# Substitutions in a minibinder against a CheW-like domain

The target was a CheW-like domain-containing protein from Bacillaceae.

Target sequence: MDKYVIFRVEREQYAVSIAYVVSIEKMTEPTAVPHMPDYMAGVVRIRGELVPVLDMRELLYGRAIEETDQTRLIVAAVDGLSVAFIVDEAKEIADIEPEAIKPLQLMSAERTPYVVGMAAQADRLLTVLDPRVLFAHLDEAEEIREQVAAAQAAARAGETV

Starting binder sequence: METKEEKIEKLKEVLFRQFENIYKTLGIGKYSKIDYLYLIVAMFAIDYYLSKGVSKEDIKDALNEAYEEAKKENPDSEEKFKEFLEYLKKKLNQ

This is the structural model for those sequences.
């Protein structure tokens, strides 16, 4: 029995294993980073570290998220980096049986490798995501890592004088 | 316990949302093949309701009704919706 954070982007429900989740934060205004793709909303400081912020609505549906009182950052661990994903709502933590997650057919798995599978639970259809694979799938992933590292180094240099 | 009619309505809603997601993302394909995500959700919903006893005929009707509603709300995307519709119908018959 594995635990998942259930969240919403647009009108669709998603799940991410709690094993990847560092924290769930209220939305704070990201600091924009020039020359980044539209889904890269910027960086925020979380517990002293600069964390890149990705707009999930922009990434998946091509329209920037419209902030509400339900808007959250889901901060996930992605191979030596924390990444914050803006979602429309972080709903609850639920148990999902591994058998309830139906894997994709081989060709679909190659096209959407960040989708672990699909589940039906409590009258909801859930798309189960692996955030490490999602981030690695982005064409700009290495550039984002470099920009965050540079911004963090600059911030630390400014702190020691 | 859900009735047959309630299951069909839930399926129609899921399918309609995938048509809407297609039109909302027109011009976005430069980042990924997002259409595959919406197709995956639609096909899973169809398989799920088949497993719950909804007939193929009722699923085809729900799919056509979702398409007609999407077309009514966004007629400029009709050709894209028709491609999506025909793909799902083909898969349902397999």

All structures and effects on binding were predicted by a computer model, and none was measured.

## D35->W

The first mutant replaced D35, a residue in the binder's second helix that made no consistent contact with the target, with tryptophan. Predicted affinity increased, and the mutant became the running best. W35 found no steady partner either, while binder E13 lost a salt bridge to target R11 and binder V41 lost its packing against target M118. The contacts did not explain the gain.

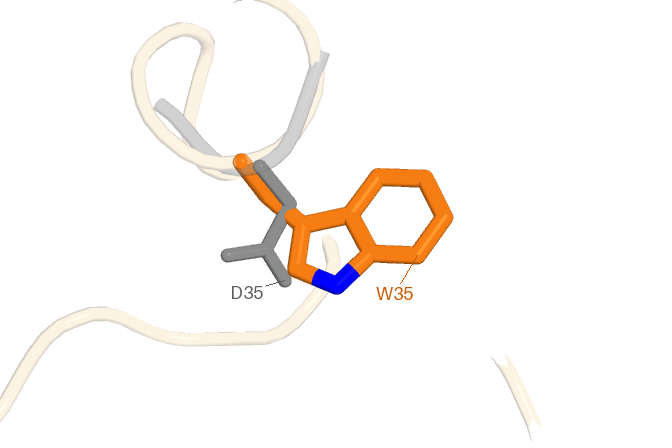
Binder D35->W, with no target residue near enough to draw; close-ups show the old side chain in gray, the new one in orange and target residues in blue. The close-ups each come from a single predicted structure, whose polar contacts are dashed; the text goes by what most predictions agree on, which may be fewer bonds.

## R17->K

Binder R17, in the first helix, lay against target R11, hydrogen-bonded to its backbone and formed a salt bridge with target E12. Its replacement by lysine was predicted to be severely damaging. The model could not place the mutant reliably on the target, so no new contacts could be read. Since lysine kept the charge, the loss probably reflected arginine's longer reach and its flat guanidinium group, which can donate several hydrogen bonds at once.

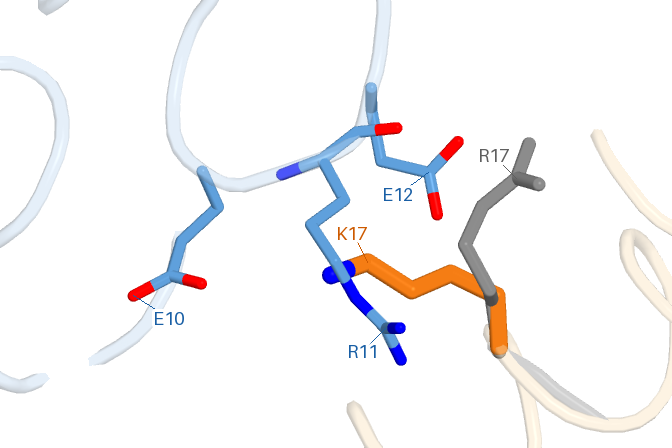
Binder R17->K, overlaid on the earlier design's bound position, with target E10, R11 and E12.

## Q18->G

Glycine took the place of the neighboring binder residue Q18, which had hydrogen-bonded to target E12. This mutant ranked lower than the running best. G18 made no lasting contact, and binder R17 lost its bond to the backbone of target R11. Removal of the amide was a likely cause, although glycine may also have loosened the helix.

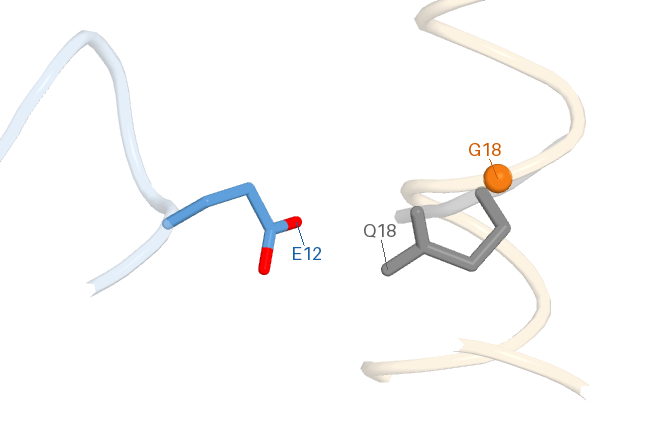
Binder Q18->G beside target E12.

## F44->Y

In the binder's second helix, F44 rested on a largely nonpolar patch formed by target K102, M118, A119, A120 and L125. Substitution with tyrosine was predicted to weaken binding greatly. Y44 kept most of the packing and hydrogen-bonded to the backbone of target A120, but the binder shifted, and its R17 lost the backbone bond to target R11. The patch apparently could not accommodate the hydroxyl without displacing the binder, a cost the new hydrogen bond did not repay.

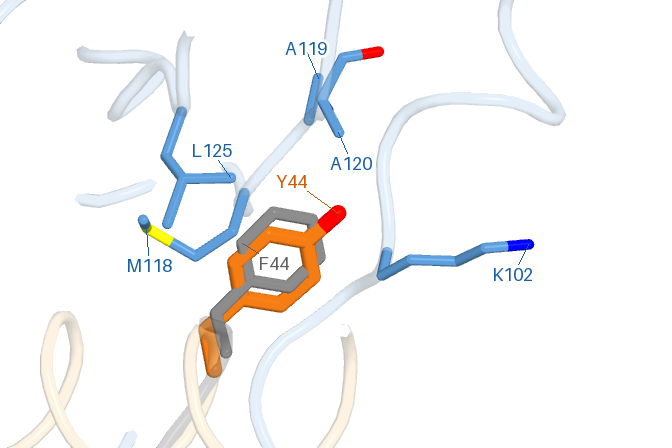
Binder F44->Y among target K102, M118, A119, A120 and L125.

## Y36->D

Binder Y36, whose ring reached from the second helix to target R111, was changed to aspartate. Predicted affinity decreased. D36 still touched R111 and even formed a salt bridge with it. A broad aromatic face probably suited this arginine better than a small carboxylate, which must shed tightly held water to pair with it.

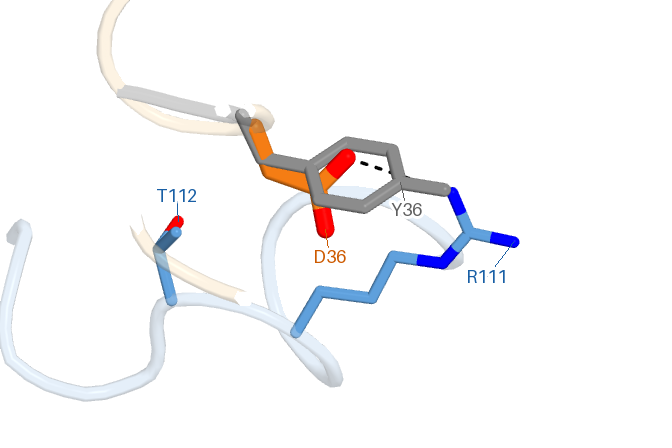
Binder Y36->D with target R111 and T112.

## V41->I and Y87->K

This mutant put isoleucine at binder V41, in the second helix, and lysine at binder Y87, in the fourth. V41 had only grazed target E12, M118 and T127, and Y87 had no regular contact with the target. The pair was predicted to be advantageous, and both substitutions joined W35 in the running best.

I41 brushed the same residues as well as target Y14, while K87 stayed out of contact. Elsewhere, binder Y36 gained a hydrogen bond to target R111, and binder R17 lost its bond to the backbone of target R11, which was therefore unlikely to be essential. Isoleucine may have filled the space a little better, but neither substitution could be credited alone.

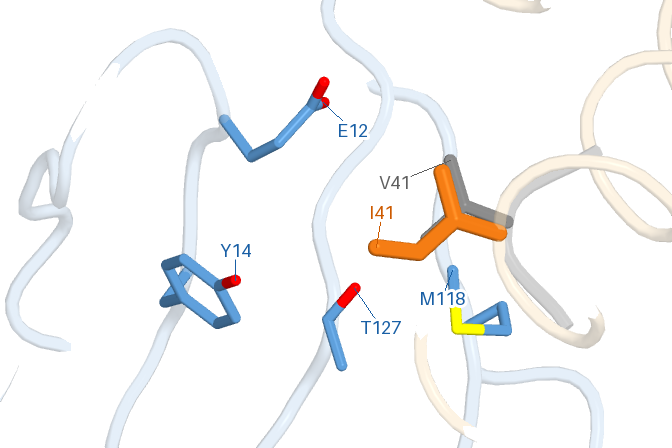
Binder V41->I near target E12, Y14, M118 and T127.

## R17->K in the I41, K87 background

Lysine was again substituted for binder R17, which now lay against target R11, close to its positive charge, and paired with target E12. The mutant ranked far below the running best. K17 touched R11 and hydrogen-bonded to its backbone, but the salt bridge to E12 was gone, as was a contact between binder L37 and target L60. Lysine seemed unable to engage both R11 and E12 as arginine had.

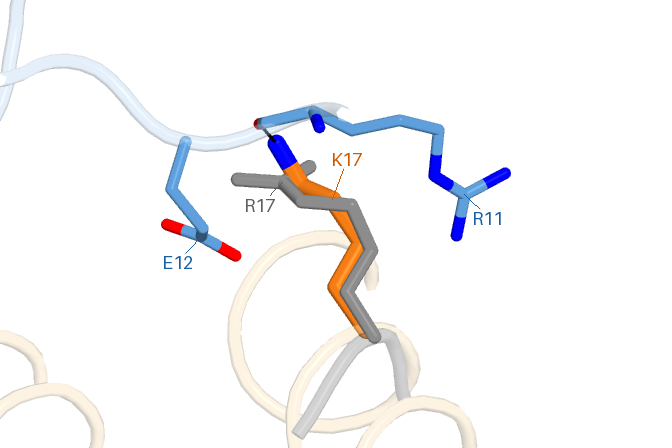
Binder R17->K with target R11 and E12.

## Y38->T

Y38, in the binder's second helix, leaned on target Y61 and hydrogen-bonded to the backbone of target L60. Threonine in its place was predicted to be tolerated, but brought no clear gain and was not kept. T38 lost both interactions, and binder Y36 lost its hydrogen bond to target R111. New contacts may have compensated: binder N21 hydrogen-bonded to target R63, and binder I34 and I41 settled against target Y61 and E12, respectively.

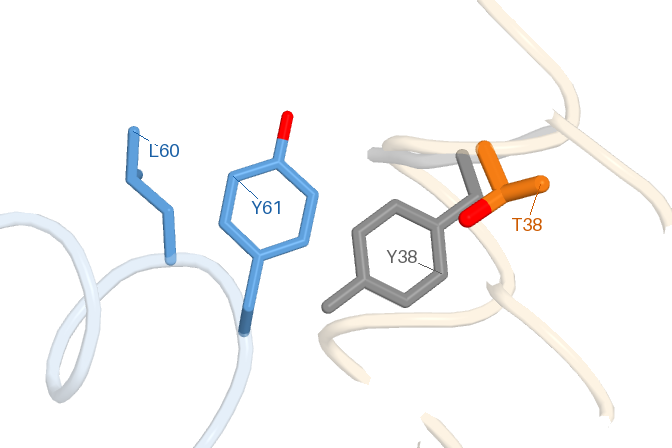
Binder Y38->T beside target L60 and Y61.

## I40->V

Further along that helix, binder I40 was shortened to valine. It had been in contact with target L104, S108, T112 and M118. Predicted affinity hardly moved, and the running best retained isoleucine. V40 still reached L104 and M118, suggesting that packing against the polar S108 and T112 contributed little.

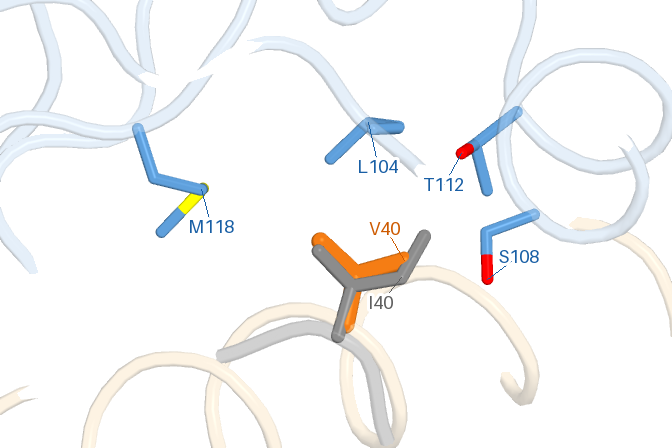
Binder I40->V with target L104, S108, T112 and M118.

## I41->L

Binder I41, in light contact with target E12, Y14, M118 and T127, was exchanged for its isomer leucine. By the model, this mutant was far less likely to bind. L41 pressed more closely on target E12 and M118 and reached L125, while binder L37 parted from target L60. Moving the branch point outward probably put bulk where it disturbed the seating of the helix, so closer contact did not amount to a better fit.

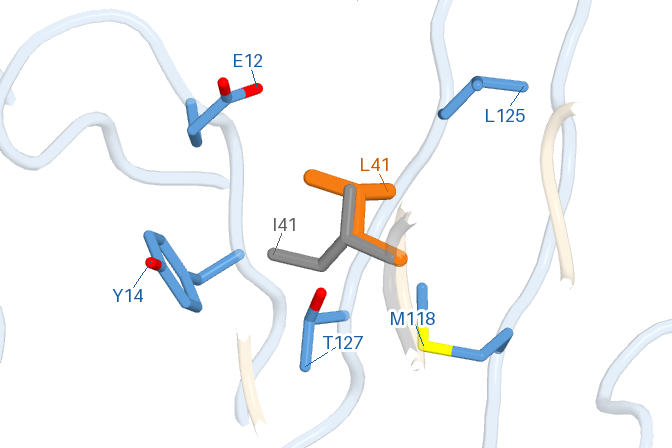
Binder I41->L among target E12, Y14, M118, L125 and T127.

## Y36->H and F44->R

Histidine replaced binder Y36, which had packed against and hydrogen-bonded to target R111, and arginine replaced binder F44 on the patch around target M118 and L125. Together they were predicted to weaken binding drastically. No dependable bound arrangement emerged. Placing a charge on a nonpolar surface next to target K102 was a plausible cause, though the histidine's share could not be separated.

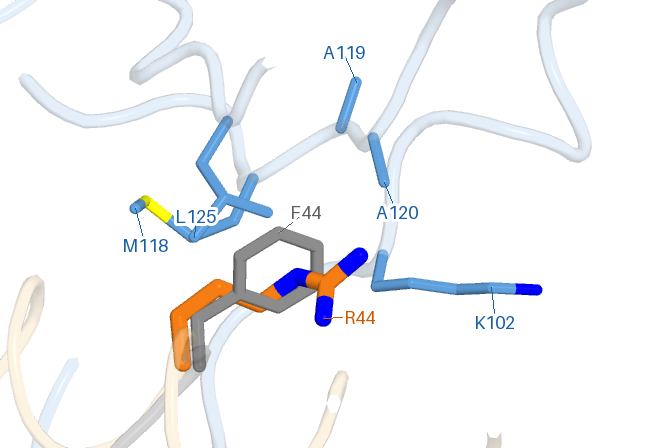
Binder F44->R with target K102, M118, A119, A120 and L125.

## R17->E

Glutamate reversed the charge of binder R17, the partner of target R11 and E12. The mutant ranked lower, though by less than the lysine mutants had. E17 lay against R11 and formed a salt bridge with it, but now sat near the negative E12, and binder L37 lost contact with target L60. Charge alone could not account for this position. Arginine and glutamate each made a salt bridge, whereas lysine had shown none, which may explain why glutamate cost less than lysine.

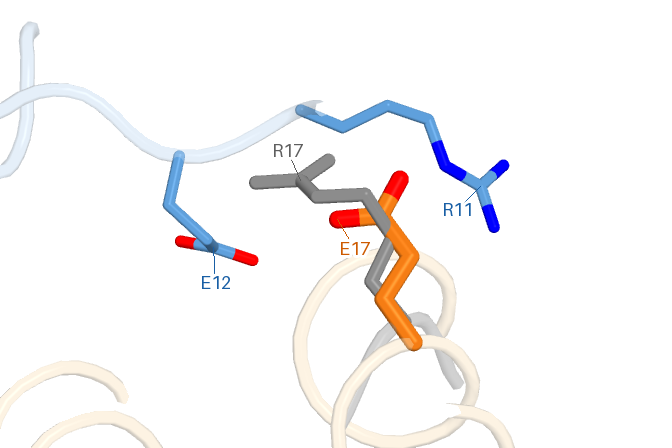
Binder R17->E beside target R11 and E12.

## I28->G

I28, in the loop between the binder's first two helices, rested against target G62. Its substitution with glycine was predicted to strengthen binding, and G28 was carried into the running best. The glycine only skimmed G62, and binder L37 again lost target L60, so that loss was unlikely to explain the earlier declines by itself. No added contact accounted for the improvement. Glycine may have allowed the loop a more favorable backbone conformation.

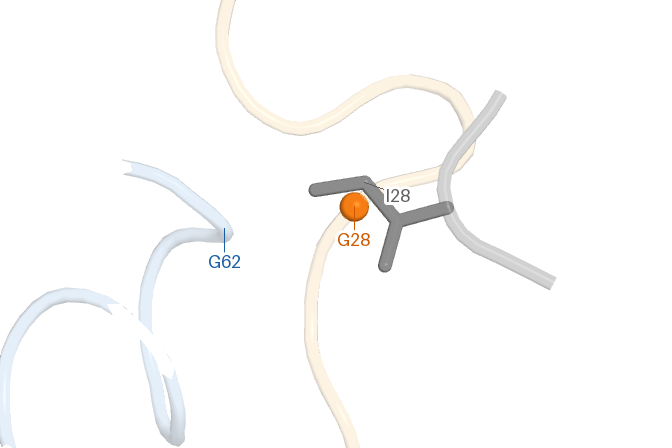
Binder I28->G next to target G62.

## Y36->F

Changing binder Y36 to phenylalanine removed the hydroxyl from a ring that both touched and hydrogen-bonded to target R111. The mutant ranked about level with the running best and was not adopted. F36 kept the packing without the hydrogen bond, and binder K30 gained a salt bridge to target E58. Taken with Y36->D, this suggested that the ring mattered more than the polar interaction.

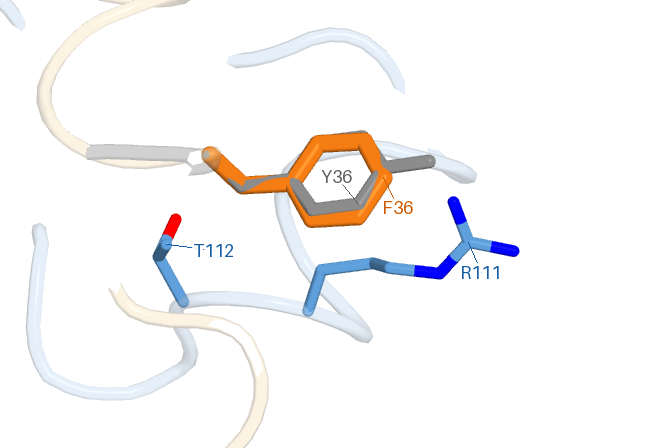
Binder Y36->F with target R111 and T112.

## Y31->T and F44->V

Two binder aromatics were made smaller, Y31 becoming threonine and F44 valine. From its loop, Y31 had nestled among target L59, L60, Y114, L134, H137 and L138 and hydrogen-bonded to the L134 backbone, while F44 had covered the patch around target M118 and L125. Predicted affinity decreased sharply.

T31 had no stable contact, and V44 reached only M118. Binder T25 also lost its packing against target Y61, although binder K33 gained a salt bridge to target D139. Reduced burial of nonpolar surface was the likely cause, but the cost could not be divided between the two sites.

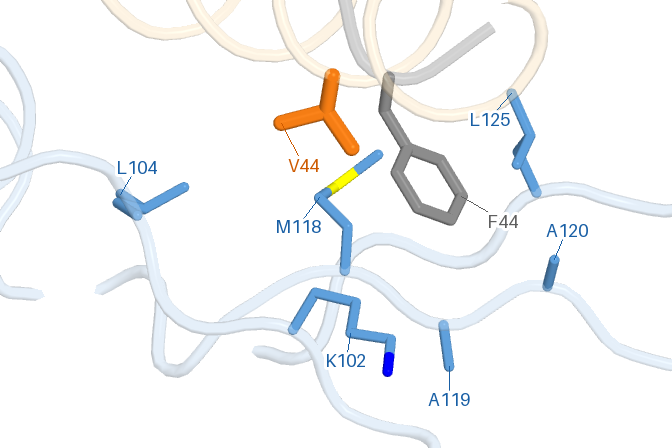
Binder F44->V with target K102, L104, M118, A119, A120 and L125.

## E20->V and I40->Y

Valine replaced binder E20, a first-helix residue salt-bridged to target R11, and tyrosine replaced binder I40, which touched target L104, S108, T112 and M118. The combination was predicted to be roughly neutral, and the running best stood. V20 no longer engaged the target. Y40 traded M118 for target R111 and hydrogen-bonded to both S108 and R111. Either both substitutions were mild, or a gain at one offset a loss at the other.

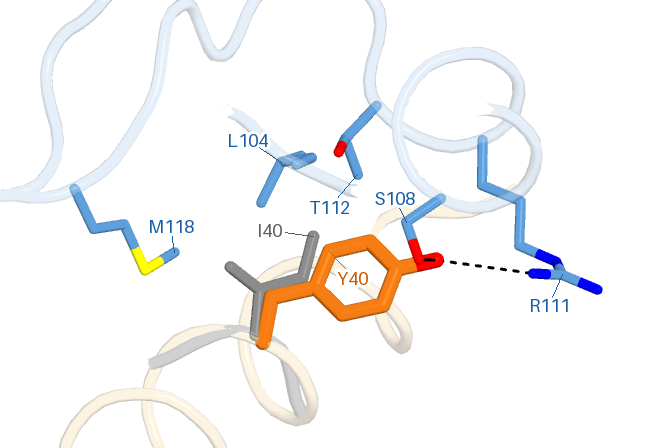
Binder I40->Y among target L104, S108, R111, T112 and M118.

## Q18->K and W35->D

Binder Q18, hydrogen-bonded to target E12, became lysine, and binder W35, which had no steady target partner, reverted to aspartate. The model rated this mutant much less likely to bind. K18 lay against E12 and formed a salt bridge with it, while D35 remained out of contact, so the contacts offered no clear explanation. The reversion undid an earlier gain and probably contributed, leaving the effect of lysine itself uncertain.

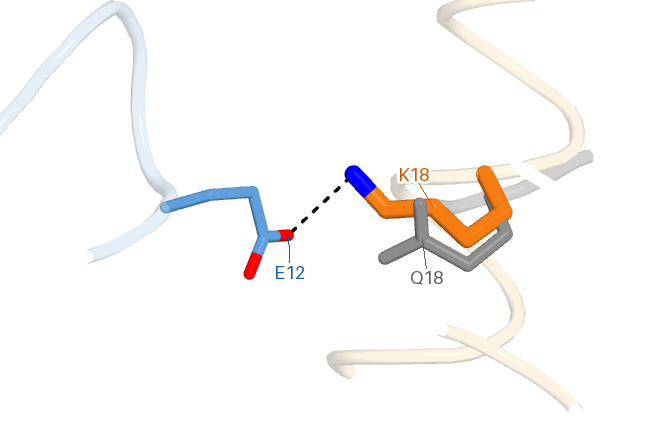
Binder Q18->K beside target E12.

## The design with I28->G, D35->W, V41->I and Y87->K

The best design overall was the I28->G mutant, which also carried W35, I41 and K87. It ranked far higher than the starting binder, and its interface was predicted with confidence.

Final binder sequence: METKEEKIEKLKEVLFRQFENIYKTLGGGKYSKIWYLYLIIAMFAIDYYLSKGVSKEDIKDALNEAYEEAKKENPDSEEKFKEFLEKLKKKLNQ

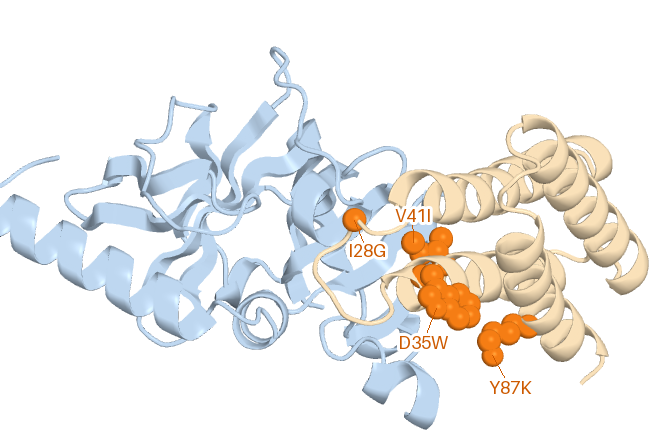
The whole final complex, with the target in pale blue, the binder in pale orange and side chains that differ from the start as orange spheres.

## What the predictions favored for this target

The predictions favored phenylalanine at binder position 44, on the nonpolar patch around target M118 and L125, where even an added hydroxyl was costly. At target R11 and E12, they favored binder R17 with a hydrogen-bonding glutamine at 18. Against target R111, either tyrosine or phenylalanine served at binder position 36. Binder Y31 covered a second, leucine-rich patch and appeared worth keeping, although it was never changed alone.

Elsewhere in the binder, position 41 suited a beta-branched side chain, with isoleucine in the best design, while positions 38 and 40 accepted smaller residues. Glycine at 28 and tryptophan at 35 were favored for reasons the contacts did not reveal.

The predictions argued against lysine or glutamate at binder position 17, glycine at 18, aspartate at 36, leucine at 41 and tyrosine at 44. Several of these made a new hydrogen bond or salt bridge and still lowered predicted affinity, which suggested that a polar contact was a poor trade for a side chain that already fitted.